The target was bacterial holo-[acyl-carrier-protein] synthase.

Target sequence: MIHGIGTDIVKISRIERSLQRTEGFAEKIFVSGEIEYCASKAYPAQHFAANFAMKEAFIKAFGISSAPGMRFHDFALRHYDDGRPFIELGGATKKLFDEKKLKTAHVSISHDTDYAVAFVVIEC

Starting minibinder sequence: MKVRVEKLIGEFNGKEIPIYRFGTDDSILLPSDDGDDPWLPYPSSDFDIPDDDAVLEAIARELAEAVRQDLPQEELERRASEILERYRIDQ

Structure prediction before any mutation:
């Protein structure tokens, strides 16, 4: 069964501006492993935008009204050795997942030169 | 359009900070007002707001002021809806 789905489309140039203009933007939202991954890429802003799109898509799929005070650092975009993305849950968010009997949060990501998109399906 | 207001937790300099998310599909994120300048991380597109940094900064300041008033949730959401509606491109 599907608990929820979420999608988000992010303009890469907007994320690039946030990285430049908002103090600590990346650190406030992303865990260090996410930042290291994105920063290692030839076009970091593209990957930061994809990571931001995942965060937004997850929040929409989960339904934040059921989890006030959700922590951005509790759900992180990770990658298998072959490059496929997956979502790693931790902390209170993982506990809430288990309490709601949710199974897997699936993610798919795509991007071009201008936009990044993420699609999240939460299985239950 | 009804704007939802969601409070999330970020982390900066080893401290938890509130981050407010305004919207349902599109969002505008504000860091806490604990000494941070209140300007926006990028919302996702298609909020029908001009893609203009001065407009986005003005919106951020109005939303931050509303947050500082410690309003009941429904009143904060009503206020946020009124603010964003004033800046929307009528398309």
């Amino acid at each position: 069964m599907i608990h929820g789905i979420g999608t988000d489309i992010v303009k890469i140039s907007r994320i690039e501006r946030s990285l430049q203009r908002t103090e600590g933007f990346a650190e406030k939202i992303f865990v260090s492993g996410e930042i290291e991954y994105c920063a290692s890429k030839a076009y970091p802003a593209q990957h930061f935008a994809a990571n931001f799109a995942m965060k937004e898509a997850f929040i929409k799929a989960f339904g934040i009204s059921s989890a006030p005070g959700m922590r951005f650092h509790d759900f992180a975009l990770r990658h298998y050795d072959d490059g496929r993305p997956f979502i790693e849950l931790g902390g209170a968010t993982k506990k809430l997942f288990d309490e709601k009997k949710l199974k897997t949060a699936h993610v798919s990501i795509s991007h071009d030169t201008d936009y990044a998109v993420a699609f999240v399906v939460i299985e239950c | 359009m009804k704007v939802r207001v969601e409070k999330l937790i970020g982390e900066f300099n080893g401290k938890e900070i509130p981050i407010y998310r305004f919207g349902t599909d599109d969002s505008i994120l504000l860091p806490s007002d604990d000494g941070d300048d209140p300007w926006l991380p990028y919302p996702s597109s298609d909020f029908d707001i001009p893609d203009d940094d001065a407009v986005l900064e003005a919106i951020a300041r109005e939303l931050a002021e509303a947050v500082r008033q410690d309003l009941p949730q429904e009143e904060l959401e009503r206020r946020a809806s009124e603010i964003l509606e004033r800046y929307r491109i009528d398309q």

All structures and binding changes described here came from computer prediction, and none was measured.

## Mutant 1: S27R and E57W

The binder's Ser27, in a loop, hydrogen-bonded to target Glu56, and its Glu57, in the first helix, formed a salt bridge with target Arg21. Together, S27R and E57W were strongly disfavored by the calculation. The mutant could not be placed reliably on the target. Tryptophan cannot keep a salt bridge and arginine needs far more room than serine, so either edit could have been responsible.

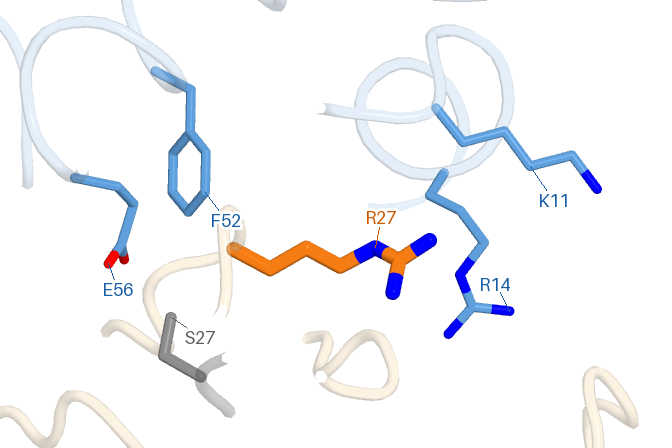
S27R overlaid on the earlier pose near target Lys11, Arg14, Phe52 and Glu56, with the old side chain gray, the new one orange and target residues blue. Here and below, any dashes link polar atoms that lie close in one sampled model; a bond that most other predictions lack is treated as absent in the text.

## Mutant 2: F12S

F12S replaced a ring on the binder's first strand that lay against target Glu23, Gly24 and Lys28. Predicted affinity was much lower, and no dependable binding arrangement emerged. Serine was probably too short to cover this patch, where the exposed glycine backbone and the neighboring carbon chains offered a surface to rest on.

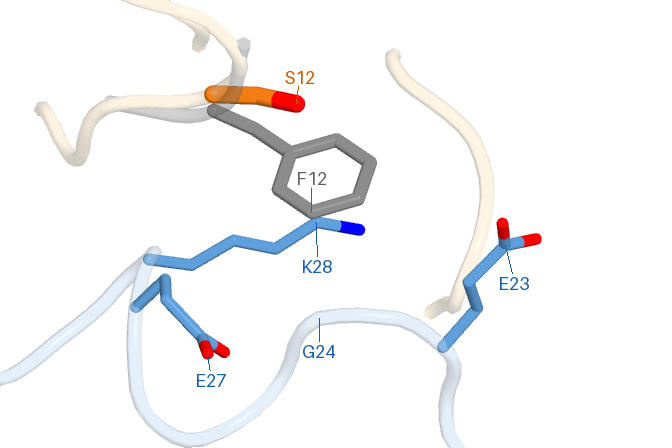
F12S beside target Glu23, Gly24, Glu27 and Lys28.

## Mutant 3: Y42G

Y42G removed the side chain of binder Tyr42, a fourth-strand residue that only grazed target Arg14 and Phe52. The edit was predicted to be severely damaging and left the binder's placement uncertain. Such light contacts did not explain the loss. Glycine may have loosened the strand, or the ring may have supported the binder's own fold.

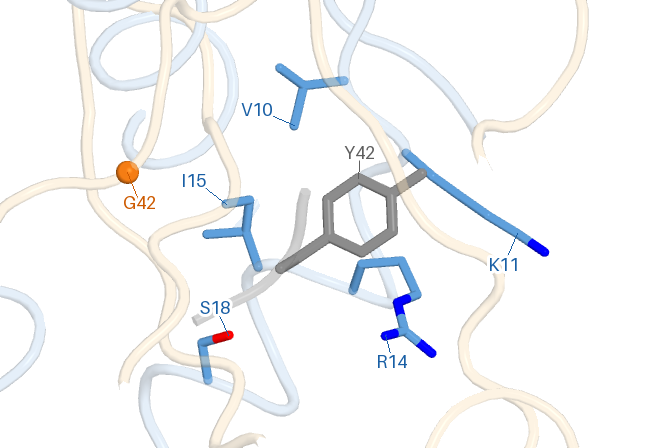
Y42G overlaid on the earlier pose near target Lys11, Arg14, Ile15 and Ser18.

## Mutant 4: E6Y, E16D, L29P and D53E

Binder Glu6 and Leu29 rested on target Ile64 and Phe52, respectively, while binder Glu16 and Asp53 formed salt bridges with target Arg71 and Arg17. The combination of E6Y, E16D, L29P and D53E was expected to reduce affinity sharply, and it yielded no trustworthy complex. Proline lacks the backbone NH used in strand pairing, making L29P in the third strand a plausible culprit, but no edit was tested alone.

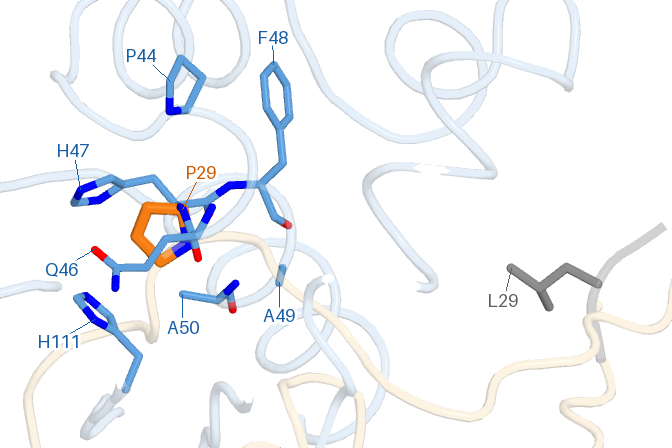
L29P overlaid on the earlier pose near target Gln46, His47, Phe48, Ala49 and His111.

## Mutant 5: I19Y, S27H, D51W and D53Y

Binder Ile19 touched target Phe72, and binder Ser27 hydrogen-bonded to target Glu56. The binder's Asp51 paired with target Lys11 and Arg14, and its Asp53 with target Arg17. With I19Y, S27H, D51W and D53Y, predicted affinity fell steeply and the binding geometry became unreliable. Losing two acids opposite a basic surface may have hurt, as may the crowding from four new rings.

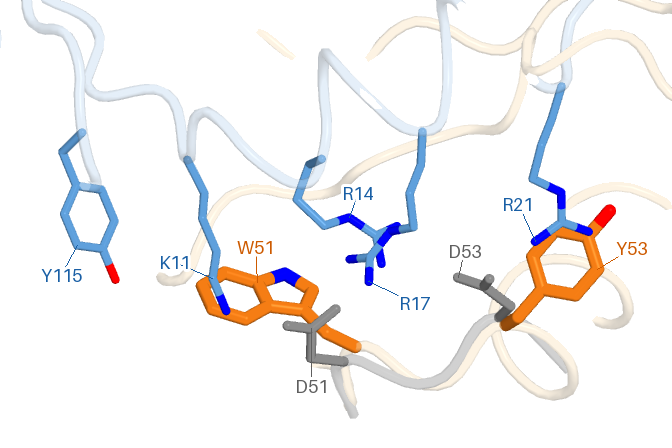
D51W and D53Y overlaid on the earlier pose near target Lys11, Arg14, Arg17 and Arg21.

## Mutant 6: P31L

P31L changed a proline in the binder's third strand that just brushed target Lys28. The calculation favored this mutant, which became the best design so far. Leu31 had no consistent target contact, but the binder shifted, bringing its Glu6 against target Pro68 and its Ile28 against target Glu56. The benefit therefore seemed indirect: removing proline may have let the strand settle differently.

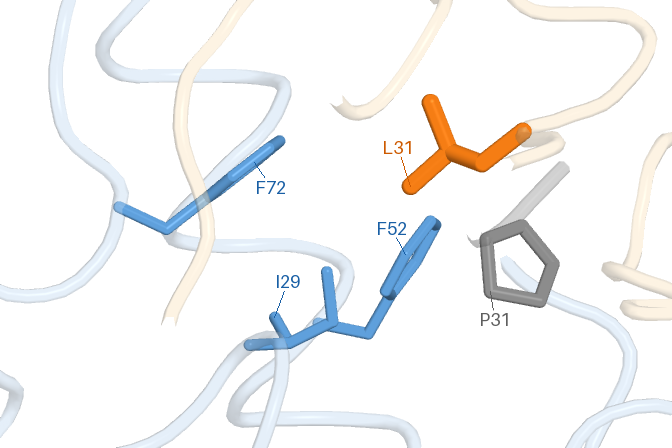
P31L with the old binder overlaid on the new pose, near target Ile29, Phe52 and Phe72.

## Mutant 7: P38L and P43K

On the Leu31 design, loop residue Pro38 lightly touched target Thr22, and fourth-strand Pro43 lightly touched target Arg14. P38L and P43K were predicted to be tolerated, with no real gain, and were not kept. Leu38 remained marginal. Binder Lys43 formed a salt bridge with target Asp8 and leaned on target Ile9, but also approached the positive target Lys60, while binder Leu8 lost contact with target Met70. These gains and costs may have canceled.

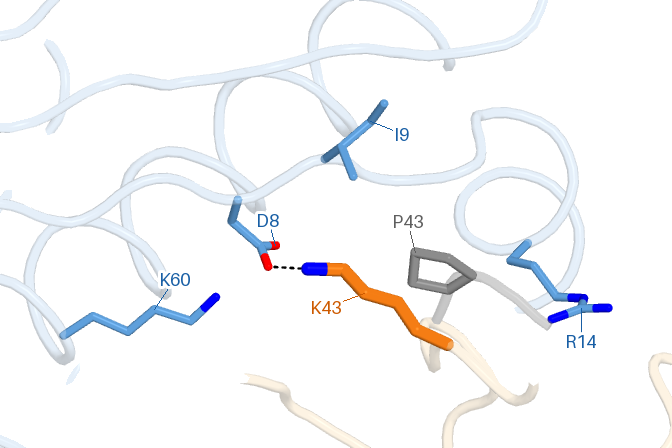
P43K beside target Asp8, Ile9, Arg14 and Lys60.

## Mutant 8: F12R

F12R replaced binder Phe12, which now covered target Glu23, Gly24, Glu27 and Lys28. Predicted affinity was essentially unchanged, so the best design so far stood. Arg12 kept all but the Glu27 contact and added a salt bridge with target Glu23. Taken with F12S, this suggested that the position needed reach and packing surface more than an aromatic ring.

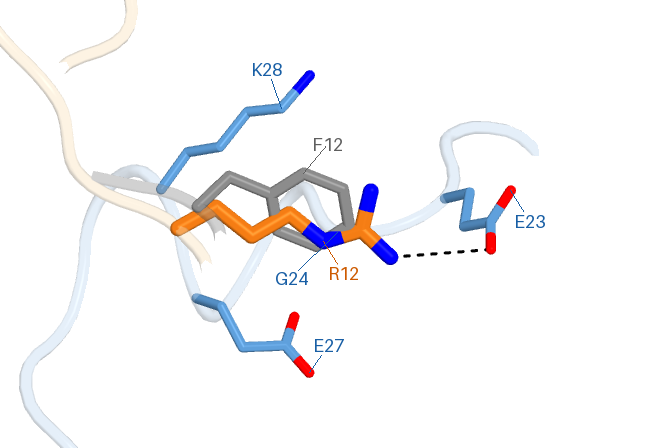
F12R beside target Glu23, Gly24, Glu27 and Lys28.

## Mutant 9: L8W

L8W enlarged a first-strand binder residue nestled among target Ile59, Met70 and Phe72. The edit was expected to reduce affinity and was dropped. Trp8 touched the same residues, while binder Arg21 gained contact with target Phe72 and binder Glu6 lost target Pro68. This hydrophobic site apparently suited leucine's size, and the larger ring may have nudged its neighbors aside.

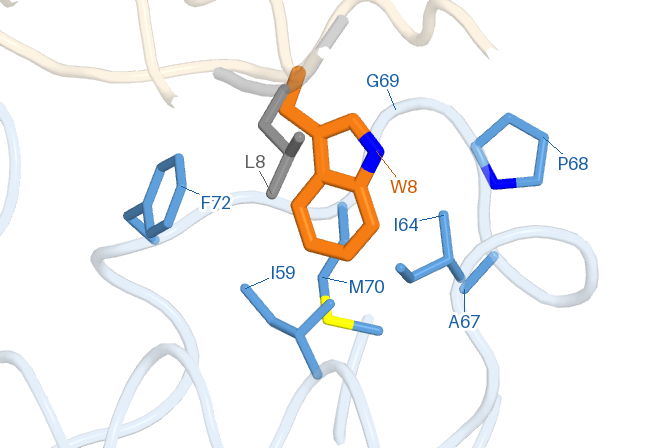
L8W among target Ile59, Ile64, Pro68, Met70 and Phe72.

## Mutant 10: E11K, E16I, R21Y and L31M

Binder Glu11 made a backbone hydrogen bond with target Lys28, and both hydrogen-bonded to and lay against target His73. Binder Glu16 and Arg21 formed salt bridges with target Arg71 and Glu56, respectively, while binder Leu31 had no regular partner. The calculation heavily disfavored the set of E11K, E16I, R21Y and L31M, and found no convincing placement. Removing both salt bridges while reversing the charge at position 11 probably spoiled the electrostatic match, though the effects could not be separated.

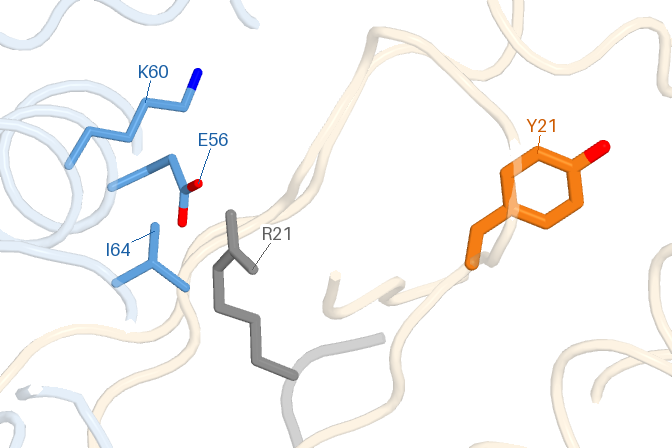
R21Y overlaid on the earlier pose near target Glu56, Lys60 and Ile64.

## Mutant 11: K7P and P41I

The binder's Lys7 made a backbone hydrogen bond with target Gly69, and its Pro41 had no consistent contact in the best design so far. K7P with P41I was predicted to be neutral and was not adopted. Pro7 kept the bond, presumably through its carbonyl, and rested on target Pro68, while Ile41 reached target Phe25 and Phe52. Binder Asp25 also gained a backbone hydrogen bond with target Lys60. Two losses perhaps offset this: binder Glu6 left target Pro68, and binder Asp51 lost its salt bridge with target Lys11.

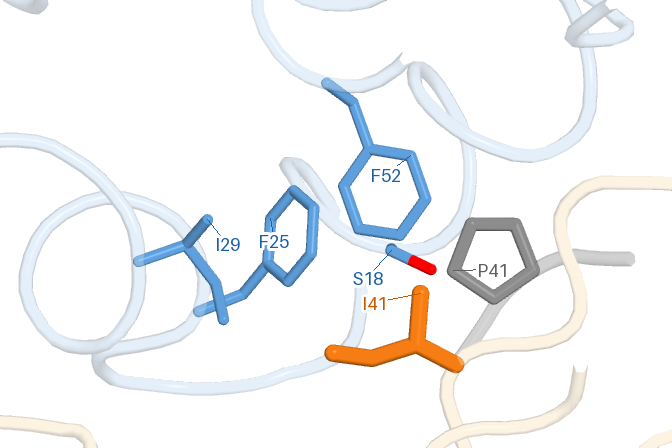
P41I with the old binder overlaid on the new pose, near target Ser18, Phe25, Ile29 and Phe52.

## Mutant 12: P50A

P50A altered a binder loop residue with no lasting target contact. Predicted affinity stayed about level, and the edit was set aside. Ala50 also stayed clear of the target. Binder Glu6 again lost target Pro68, suggesting that this contact mattered little by itself.

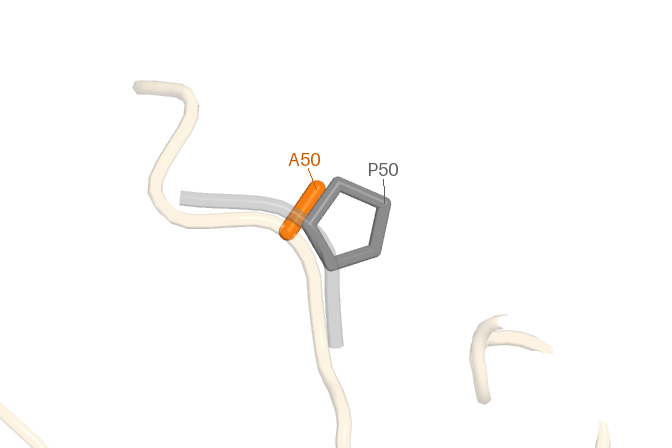
P50A, with no target residue close enough to be drawn.

## Mutant 13: I9E, F12S, P38S and L40I

Binder Ile9 lay against target Gly69 and Arg71 and made backbone hydrogen bonds with target Met70 and Phe72. Binder Phe12 covered the patch around target Gly24, binder Pro38 grazed target Thr22, and binder Leu40 touched target Phe25. Combining I9E, F12S, P38S and L40I was predicted to be highly damaging.

The binder moved. Its Glu9 kept the backbone bonds but lost target Gly69, Ser12 reached only target Lys28, Ser38 lost contact, and Ile40 switched to target Thr22. Binder Leu31 gained target Phe25, but both contacts that had arrived with P31L disappeared. F12S was the likeliest contributor, given its earlier effect alone.

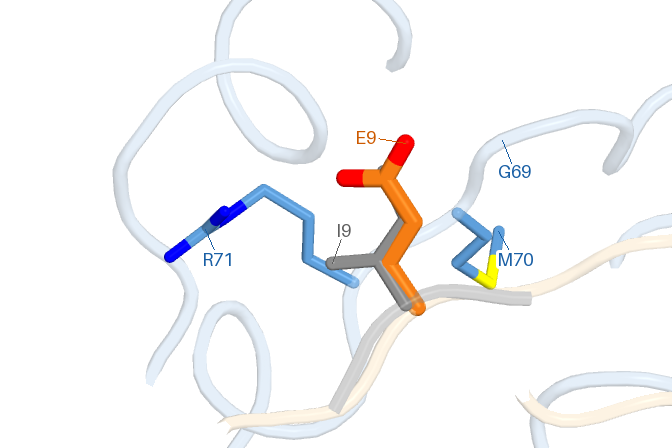
I9E beside target Gly69, Met70 and Arg71.

## Mutant 14: E6T, K7P, F12R and W39S

Binder Glu6 rested on target Ile64, Ala67 and Pro68, and binder Lys7 bonded to the backbone of target Gly69. Binder Phe12 covered its usual patch, while fourth-strand Trp39 skimmed target Thr22 and Phe25. Predicted affinity was higher with E6T, K7P, F12R and W39S, and all four joined Leu31 in the best design so far.

Thr6 kept target Ala67 and Pro68, Pro7 added packing on Pro68 while holding its backbone bond, and Arg12 again paired with target Glu23. Ser39 only brushed target Thr22 and Lys28. Elsewhere, binder Pro41 met target Thr22, binder Arg21 neared the like-charged target Lys60, and binder Asp51 lost target Lys11. F12R alone and K7P with P41I had both been neutral, so the gain may have come from E6T, W39S or the combination.

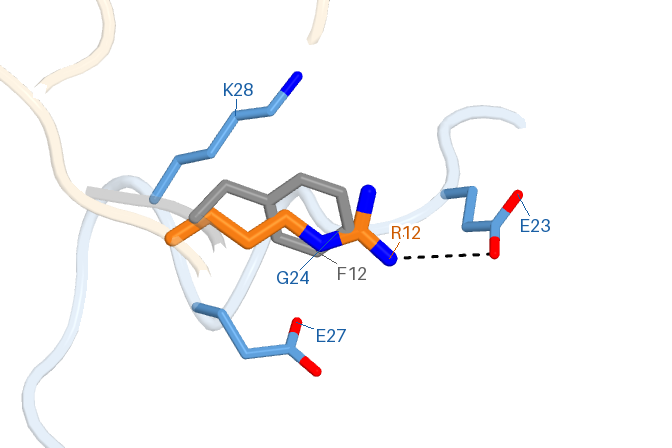
F12R beside target Glu23, Gly24, Glu27 and Lys28.

## Mutant 15: E11D, R12P, L30I and D46E

Binder Glu11 engaged target Lys28 and His73, and binder Arg12 covered target Glu23, Gly24 and Lys28. Binder Leu30 touched target Phe52, while binder Asp46 had no steady partner. E11D, R12P, L30I and D46E together were expected to reduce affinity greatly, and no credible complex was obtained. Like serine, proline at position 12 would lack reach, and it could also distort the strand beside Glu11. The other edits, though conservative, could not be excluded.

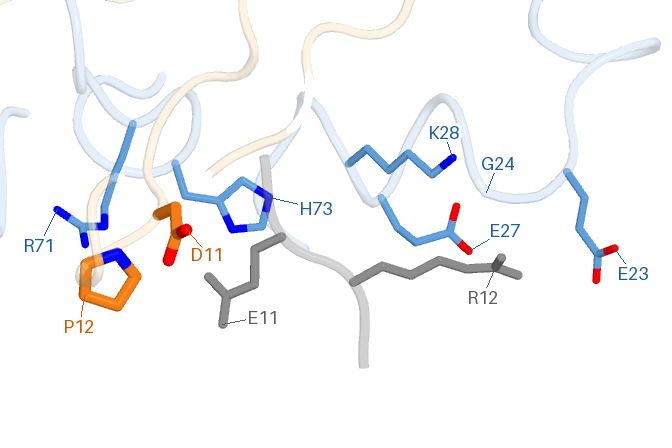
R12P and E11D overlaid on the earlier pose near target Glu23, Gly24, Lys28, Arg71 and His73.

## Mutant 16: P41I and P43I

In the binder's fourth strand, Pro41 made a backbone hydrogen bond with target Ser18 and lay on target Thr22 and Phe25. Binder Pro43 only skirted target Arg14, Ser18 and Arg21. P41I and P43I were jointly predicted to be advantageous and were kept. Ile41 preserved the existing contacts, Ile43 gained a backbone hydrogen bond with target Arg14, and binder Tyr42 settled against that arginine. Isoleucine favors strands and may have regularized this one, although neither edit was tested alone and P41I had earlier been part of a neutral pair.

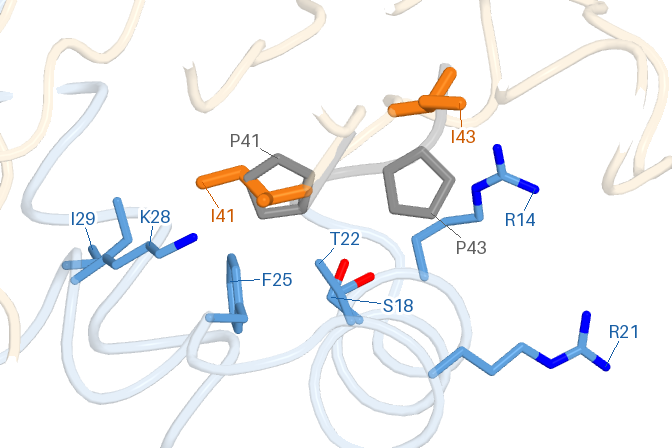
P41I and P43I beside target Arg14, Ser18, Arg21, Thr22 and Phe25.

## The overall best design

Mutant 16 was the best overall, carrying E6T, K7P, F12R, P31L, W39S, P41I and P43I. Its interface was modelled with confidence, and its predicted affinity was far higher than the starting design's.

Final sequence: MKVRVTPLIGERNGKEIPIYRFGTDDSILLLSDDGDDPSLIYISSDFDIPDDDAVLEAIARELAEAVRQDLPQEELERRASEILERYRIDQ

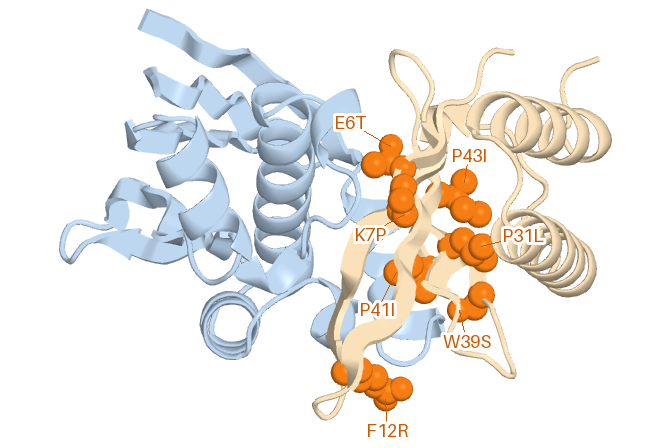
The final complex, with the target pale blue, the binder pale orange and side chains that differ from the start as orange spheres.

## What the predictions favored

The predictions favored a first strand whose backbone hydrogen-bonded to target Gly69, Met70, Phe72 and Lys28. Along it, compact Thr6 and Pro7 fitted against target Pro68, leucine suited the hydrophobic site at position 8, and position 12 needed a long side chain, phenylalanine or arginine, over target Glu23, Gly24 and Lys28.

A second surface used binder Ile41, Tyr42 and Ile43, strand-forming residues lying along the target from Arg14 to Phe25. Hydrophobic binder Ile19 and Leu30 covered target Phe72 and Phe52. Around them, binder Glu11 met target His73, binder Arg21 paired with target Glu56, and the binder's acids faced basic target residues: Glu16 at Arg71, Asp34 at Lys28, and Asp51 at Arg17 and Arg21. These polar pairs were never tested singly.

The clearest things to avoid were serine at position 12, glycine at 42 and tryptophan at 8. The calculation also disfavored combinations that stripped out salt bridges or put proline at 12 or 29, whereas the favored designs replaced the strand prolines at 31, 41 and 43.